Q: How does a nanobody cover a helical surface where hydrophobic side chains lie among lysines and glutamates? It has to bury the greasy groups while leaving the charges paired or solvated. The target is an ArnR1-like winged helix-turn-helix domain-containing protein from Sulfolobaceae.

Target: MRRTRDDIISDILEAIDSKINRISSIMKNVNLSASLAKKYISMLAEEGLIQDDNGEYKLTEKGRKILEQLRNMRKMELELANIIYEVRKEPVVFHQFYSK

Starting nanobody: EVQLVESGGGLVQPGGSLRLSCAASGRTSNIWIMAWYRQAPGKGRELVAGINIISETKYADSVKGRFTISRDNAKNTLYLQMNSLRPEDTAVYYCAAVVRFLINIGRLRESDIDYWGQGTLVTVSS

Predicted structure:
């Protein structure tokens, strides 16, 4: 239910890629407080994923690669969730699986 | 948290090859860098190779061209292919993971490591 740090990073990079790239717009779009938005943006800039162009943030080449990897991870998580949903929805054909 | 279990160590003759594996389990989705470190008898622990989530790599000079780090994200497994092994490669090899936000592999330091495996012994001897 609660967003992870990596979910928030992904959402910020997605926003910037979509030209939602000023801090106030990022706050609104990603649903972040000013202090959290500044913290994440500073961290992302320090790691070289975004750069400040007069108050408008842009993805660096490294930032685009990271965003693509986060998109792939999120896609895999969604695929796993769909598999689990389909298994739990079907009539029970498993024995009990009592493990660990 | 994160658990790391190494395997694949053993005794090998000079010039031989070994492939080390490190299975990661737990909250692996927040791992930004994985790495192999080694500690030879009487020496400090040193970085062998590291890899980040966009597959940028770093190698110690002493292993470049002989060792290859890789990972299989579907299996949450880190590998170290070690070729042309030398007696000086004899060490305990440790799997390491960074879960704090760190991307630049060139800035990796041992103090950044959040989780360590227990190590696997590699002995290169005739």
């Amino acid at each position: 239910m609660r967003r992870t740090r990596d979910d928030i990073i992904s959402d910020i990079l997605e926003a910037i890629d979509s030209k939602i790239n000023r801090i106030s717009s990022i706050m609104k779009n990603v649903n972040l407080s000013a202090s959290l938005a500044k913290k994440y943006i500073s961290m992302l800039a320090e790691e070289g994923l975004i750069q400040d162009d007069n108050g408008e943030y842009k993805l660096t080449e490294k930032g685009r690669k990271i965003l693509e990897q986060l998109r792939n991870m999120r896609k895999m998580e969604l695929e796993l969730a769909n598999i689990i949903y389909e298994v739990r929805k079907e009539p029970v054909v498993f024995h009990q699986f009592y493990s660990k | 948290e994160v658990q790391l279990v190494e395997s694949g160590g053993g005794l090998v003759q000079p010039g031989g090859s070994l492939r080390l594996s490190c299975a990661a389990s737990g909250r692996t989705s927040n791992i930004w860098i994985m790495a192999w470190y080694r500690q030879a008898p009487g020496k400090g622990r040193e970085l062998v190779a590291g890899i980040n989530i966009i597959s940028e790599t770093k190698y110690a000079d002493s292993v470049k061209g002989r060792f290859t780090i890789s990972r299989d994200n579907a299996k949450n497994t880190l590998y170290l292919q070690m070729n042309s092994l030398r007696p000086e490669d004899t060490a305990v090899y440790y799997c390491a993971a960074v879960v704090r936000f760190l991307i630049n592999i060139g800035r990796l330091r041992e103090s950044d490591i959040d989780y360590w495996g227990q190590g696997t012994l590699v002995t290169v001897s005739s």

A: Single mutations let us weigh those demands, each against the current lead, which is initially the starting nanobody. Every structure and binding outcome here comes from computation, not experiment. Residues are numbered sequentially along each chain, without an antibody scheme.

Q: What does W32S do in the binder's CDR1?

A: Predicted affinity decreases. The tryptophan rests against target D6 and I9, whereas the serine mutant cannot be placed reliably. A small polar group probably leaves that surface uncovered.

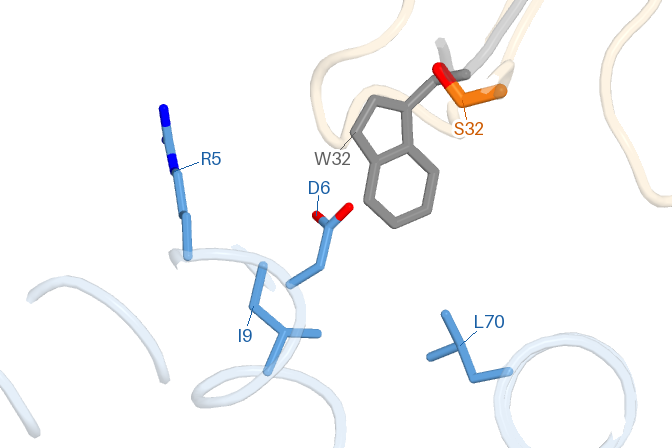
W32S beside target R5, D6, I9 and L70, with the old side chain gray, the new one orange and target residues blue. Each close-up shows one of several predicted models, with close polar atoms joined by dashes; the text goes by what most predictions agree on, which may be fewer bonds.

Q: And N104S, in CDR3?

A: Predicted affinity is essentially unchanged. Serine keeps the backbone hydrogen bond to target E47 and adds another hydrogen bond to it, without evident benefit. The starting design remains the current lead.

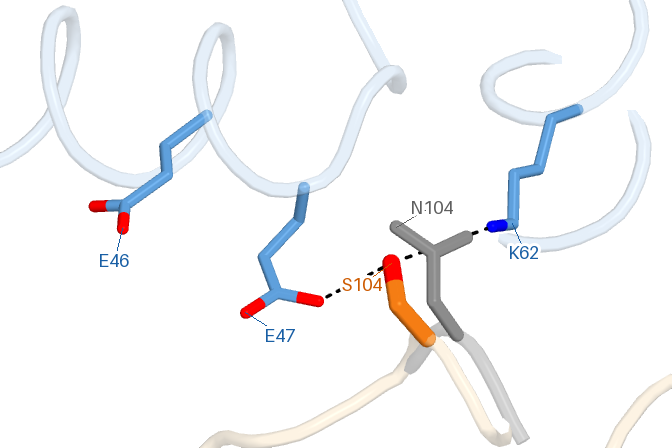
N104S with target E46, E47 and K62.

Q: What about shortening its neighbor with I103V?

A: This mutation is expected to enhance affinity. Valine preserves the backbone hydrogen bond to target E47 and the contact with I66, and also meets L49. Binder W32 now reaches target I66 too, so losing one carbon may let the surfaces settle closer. This mutant becomes the current lead.

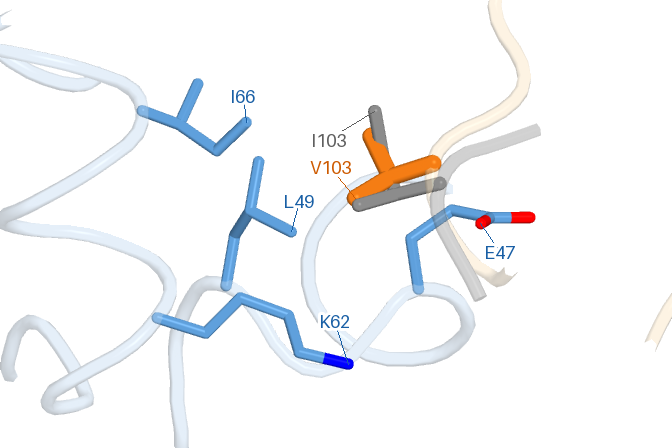
I103V with target E47, L49, K62 and I66.

Q: How does I54P fare in CDR2?

A: It is expected to be a much weaker binder. Isoleucine lies against target K62, K65 and I66, and no dependable binding mode emerges with proline. Its ring may both cover less surface and constrain the loop.

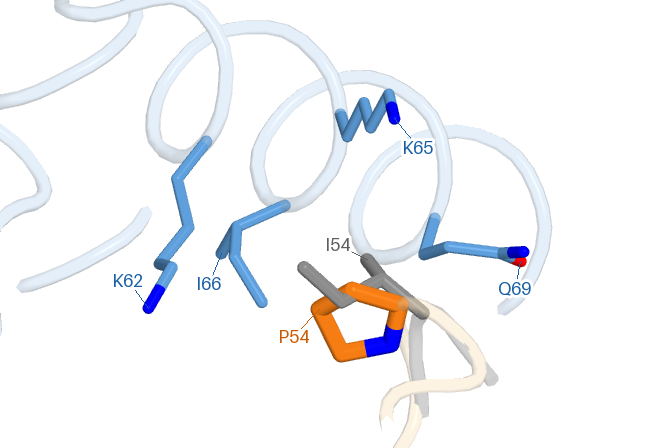
I54P, laid onto the current lead's pose, with target K62, K65, I66 and Q69.

Q: And L102H, back in CDR3?

A: Predicted affinity decreases sharply, and the mutant's placement is uncertain. The leucine only grazes target E47, so its direct contacts do not explain a loss this large.

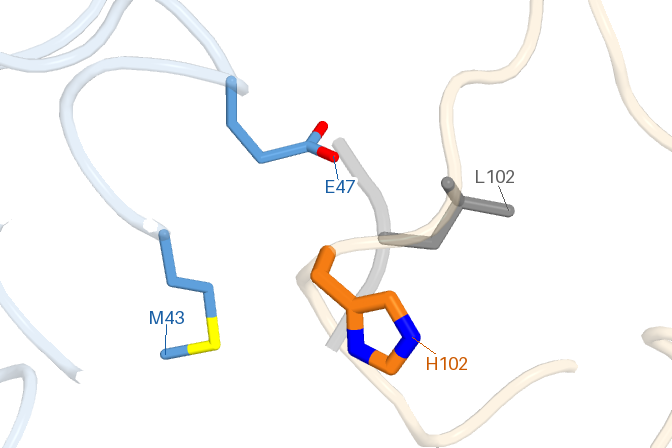
L102H, laid onto the current lead's pose, with target M43 and E47.

Q: F101M trades a CDR3 ring for a flexible chain. What follows?

A: Predicted affinity stays about level. Phenylalanine contacts target R5, I9, M43, L44, E47 and L49. In a shifted pose, methionine meets D6, I9 and L70, with backbone hydrogen bonds to R5 and D6. Binder L102 picks up target I9, M43 and L49, perhaps offsetting the contacts lost between binder W32 and target D6, and between binder I53 and target I66. The current lead keeps F101.

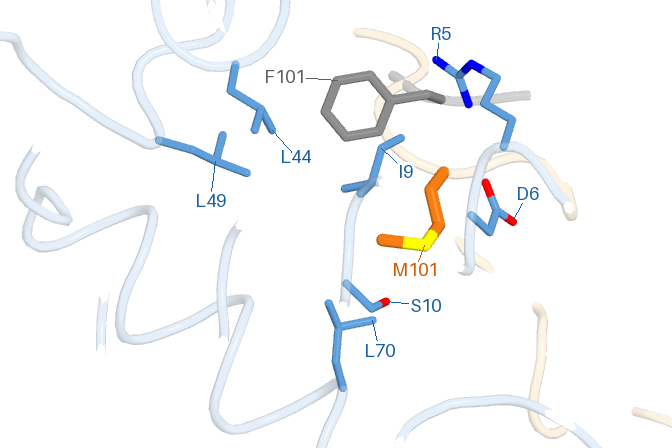
F101M with target R5, D6, I9, S10, L44, L49 and L70.

Q: What about F101L?

A: That mutation is expected to reduce affinity. The pose shifts again, with leucine touching target D6 and L70 and forming a backbone hydrogen bond to R5. Binder L102 gains only target I9, while binder W32 and V103 lose target D6 and L49, respectively. Compensation seems less complete than with methionine.

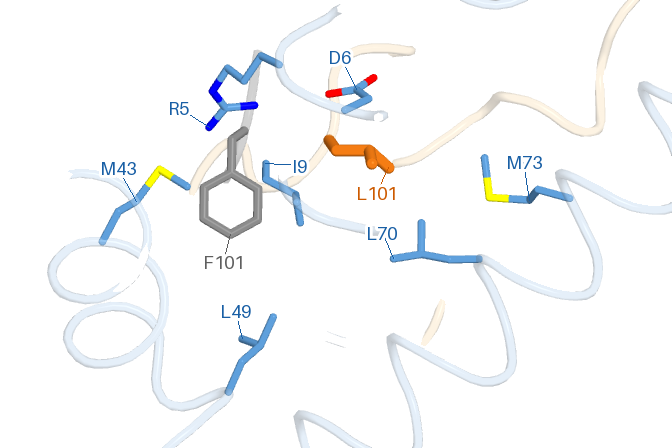
F101L with target R5, D6, I9, M43, L49, L70 and M73.

Q: What happens when W32R puts a charge into CDR1?

A: Predicted affinity decreases steeply. In the current lead, tryptophan hydrogen-bonds to target D6 and lies against D6, I66 and L70. The arginine mutant has no convincing pose. Although it could in principle pair with the aspartate, its charge probably suits the hydrophobic neighbors poorly.

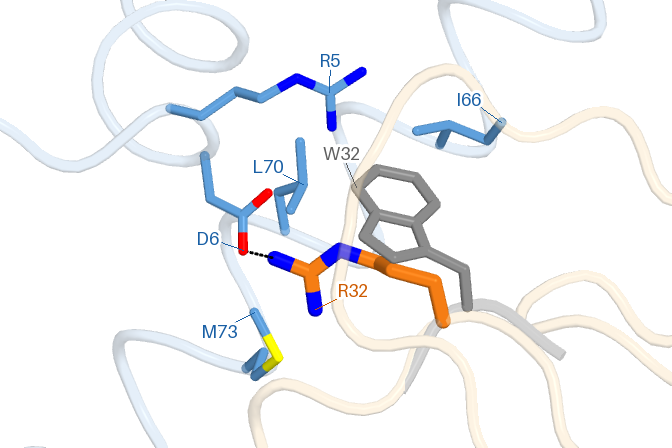
W32R with target R5, D6, I66, L70 and M73.

Q: And removing a CDR3 charge with R100N?

A: This mutant is expected to be a far weaker binder, and its position on the target is unresolved. The arginine makes only glancing contact with target R5, which leaves the result unexplained.

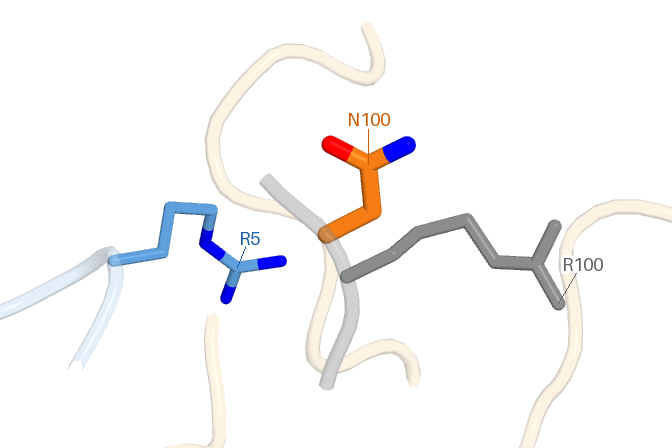
R100N, laid onto the current lead's pose, with target R5.

Q: What does a larger residue do in CDR2, as in I54W?

A: It is expected to reduce affinity greatly. Isoleucine's fit against target K62, K65 and I66 gives way to an uncertain arrangement. The indole may be too bulky for that spot.

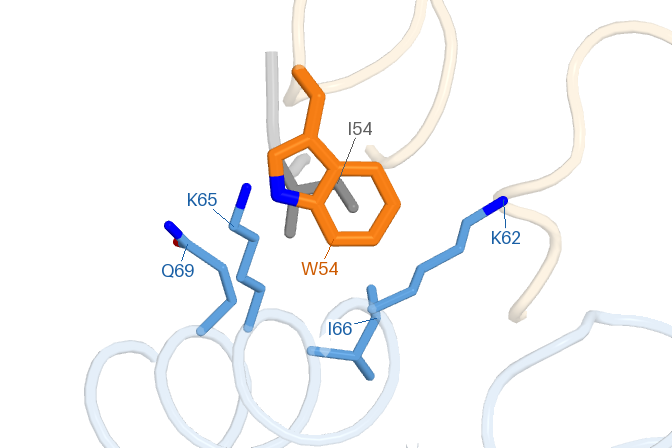
I54W with target K62, K65, I66 and Q69.

Q: And I54M, which is closer in size?

A: Predicted affinity again decreases sharply, with no reliable placement against those three target residues. Taken with proline and tryptophan, this suggests that hydrophobicity is insufficient and isoleucine's branched shape matters.

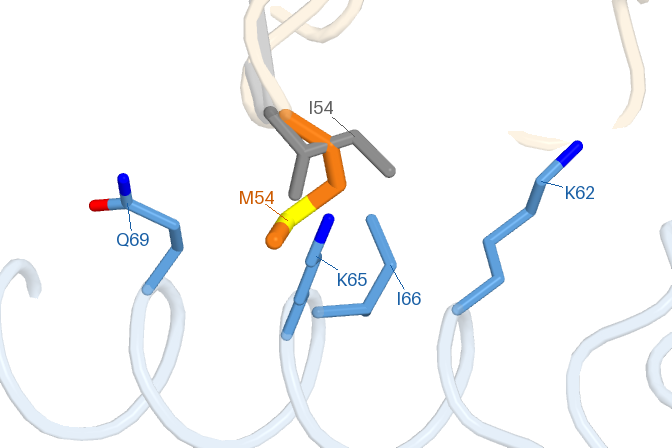
I54M, laid onto the current lead's pose, with target K62, K65, I66 and Q69.

Q: What if F101G removes that CDR3 side chain altogether?

A: The mutant is expected to be a much weaker binder, and it lacks a credible pose. Glycine cannot replace the ring's contacts with target I9, M43, L44 and L49, and it may also loosen the loop.

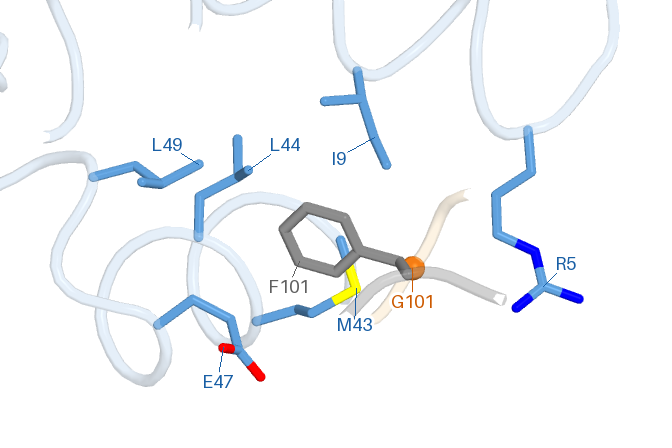
F101G with target R5, I9, M43, L44, E47 and L49.

Q: How does R100Y compare with the current lead?

A: Predicted affinity hardly moves, so arginine stays. Either side chain merely brushes target R5. The positive charge appears dispensable, and given the asparagine result, a large side chain may help support the loop.

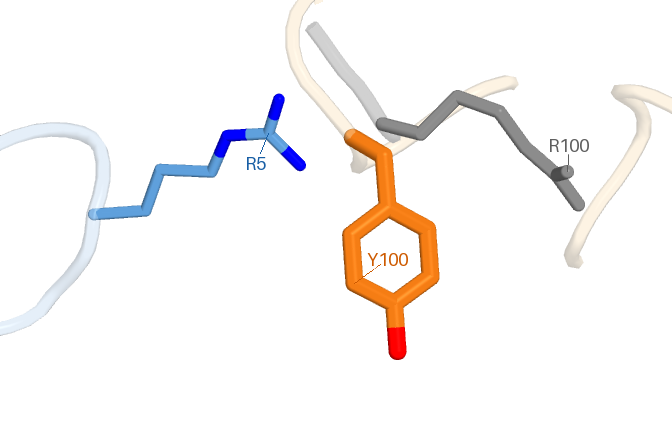
R100Y with target R5.

Q: What about W32F in CDR1?

A: Predicted affinity increases. Phenylalanine gives up the hydrogen bond to target D6 and the contact with I66, still lies against D6 and L70, and adds M73. Binder F101 gains target I66 and L70 while losing its packing against R5. The smaller ring may let both aromatics fit better, while providing nonpolar cover that serine and arginine do not. The current lead is now W32F/I103V.

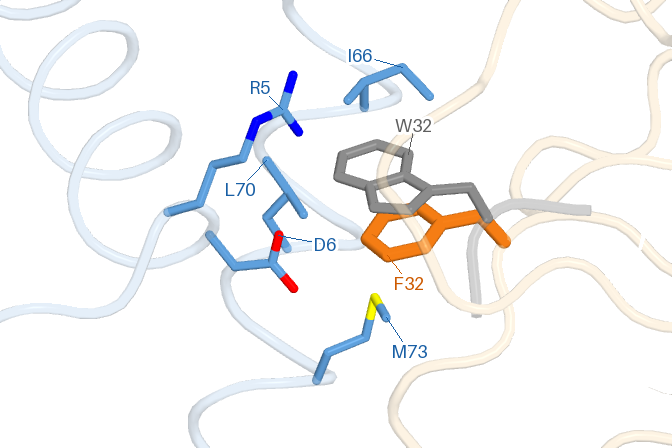
W32F with target R5, D6, I66, L70 and M73.

Q: And E56Y in CDR2?

A: This is expected to reduce affinity severely. The glutamate lies against target K62 and forms a salt bridge with it, whereas the tyrosine mutant has no well-defined binding mode. Losing the charge pair is a plausible cause.

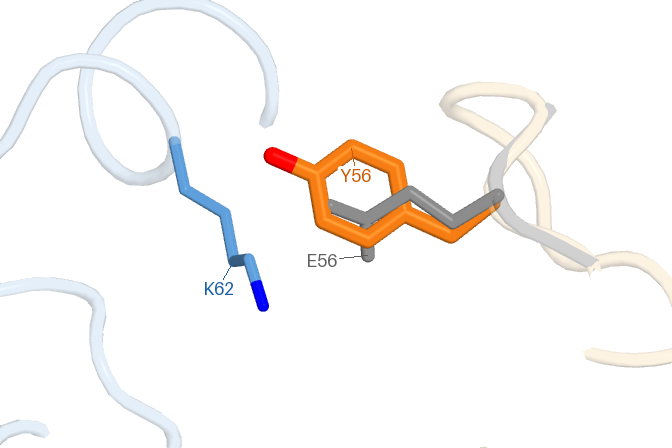
E56Y, laid onto the current lead's pose, with target K62.

Q: What does I105V do in CDR3?

A: The mutant is expected to be a stronger binder and becomes the current lead. Neither residue contacts the target consistently. Elsewhere, binder F101 gains backbone hydrogen bonds to target R5 and D6, while binder N104 loses its backbone bond to target E47. The benefit is probably indirect, through an adjustment of the loop.

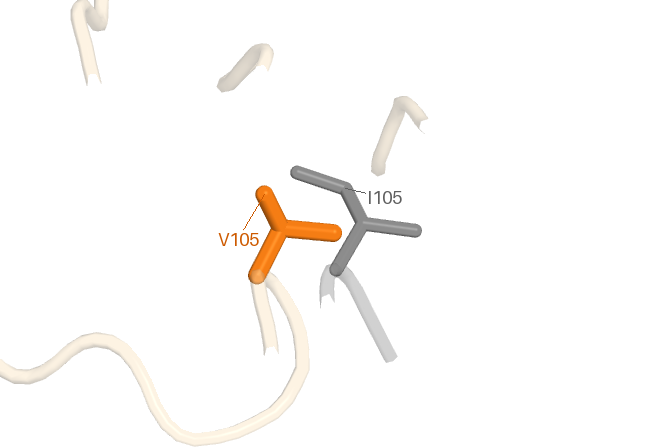
I105V, with no target residue close enough to be drawn.

Q: Which design comes out best overall?

A: W32F/I103V/I105V, which is expected to be a much stronger binder than the start, although confidence in its modelled interface is moderate.

Final nanobody: EVQLVESGGGLVQPGGSLRLSCAASGRTSNIFIMAWYRQAPGKGRELVAGINIISETKYADSVKGRFTISRDNAKNTLYLQMNSLRPEDTAVYYCAAVVRFLVNVGRLRESDIDYWGQGTLVTVSS

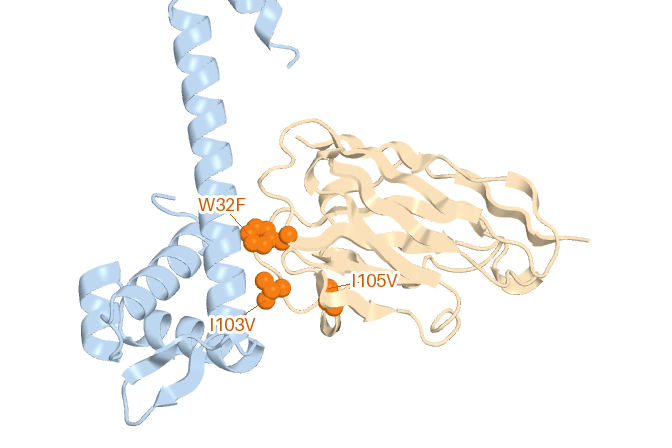
The final complex, with the target pale blue, the binder pale orange and the side chains of W32F/I103V/I105V as orange spheres.

Q: What does this target want from a binder?

A: The predictions favor a closely fitted hydrophobic center. Binder F101 covers target I9, L44, L49, I66 and L70, with backbone hydrogen bonds to R5 and D6; methionine is tolerated there in an earlier lead. Phenylalanine is preferred at binder position 32, against target L70 and M73, and valine at 103, against target L49 and I66. Binder I53 covers target I66, Q69 and M73, while the branched binder I54 fits target K62, K65 and I66. Away from the contact surface, valine is favored over isoleucine at binder position 105.

Around that center, the model pairs opposite charges: binder E56 with target K62, binder R107 with target E46 and E47, and binder R27 with target E77, which also hydrogen-bonds to binder S29. Of these, only E56 is probed by a mutation.

The predictions disfavor serine or arginine at binder position 32, leucine or glycine at 101, proline, tryptophan or methionine at 54, and tyrosine in place of the acid at 56. They also argue against R100N and L102H, even though those positions scarcely touch the target.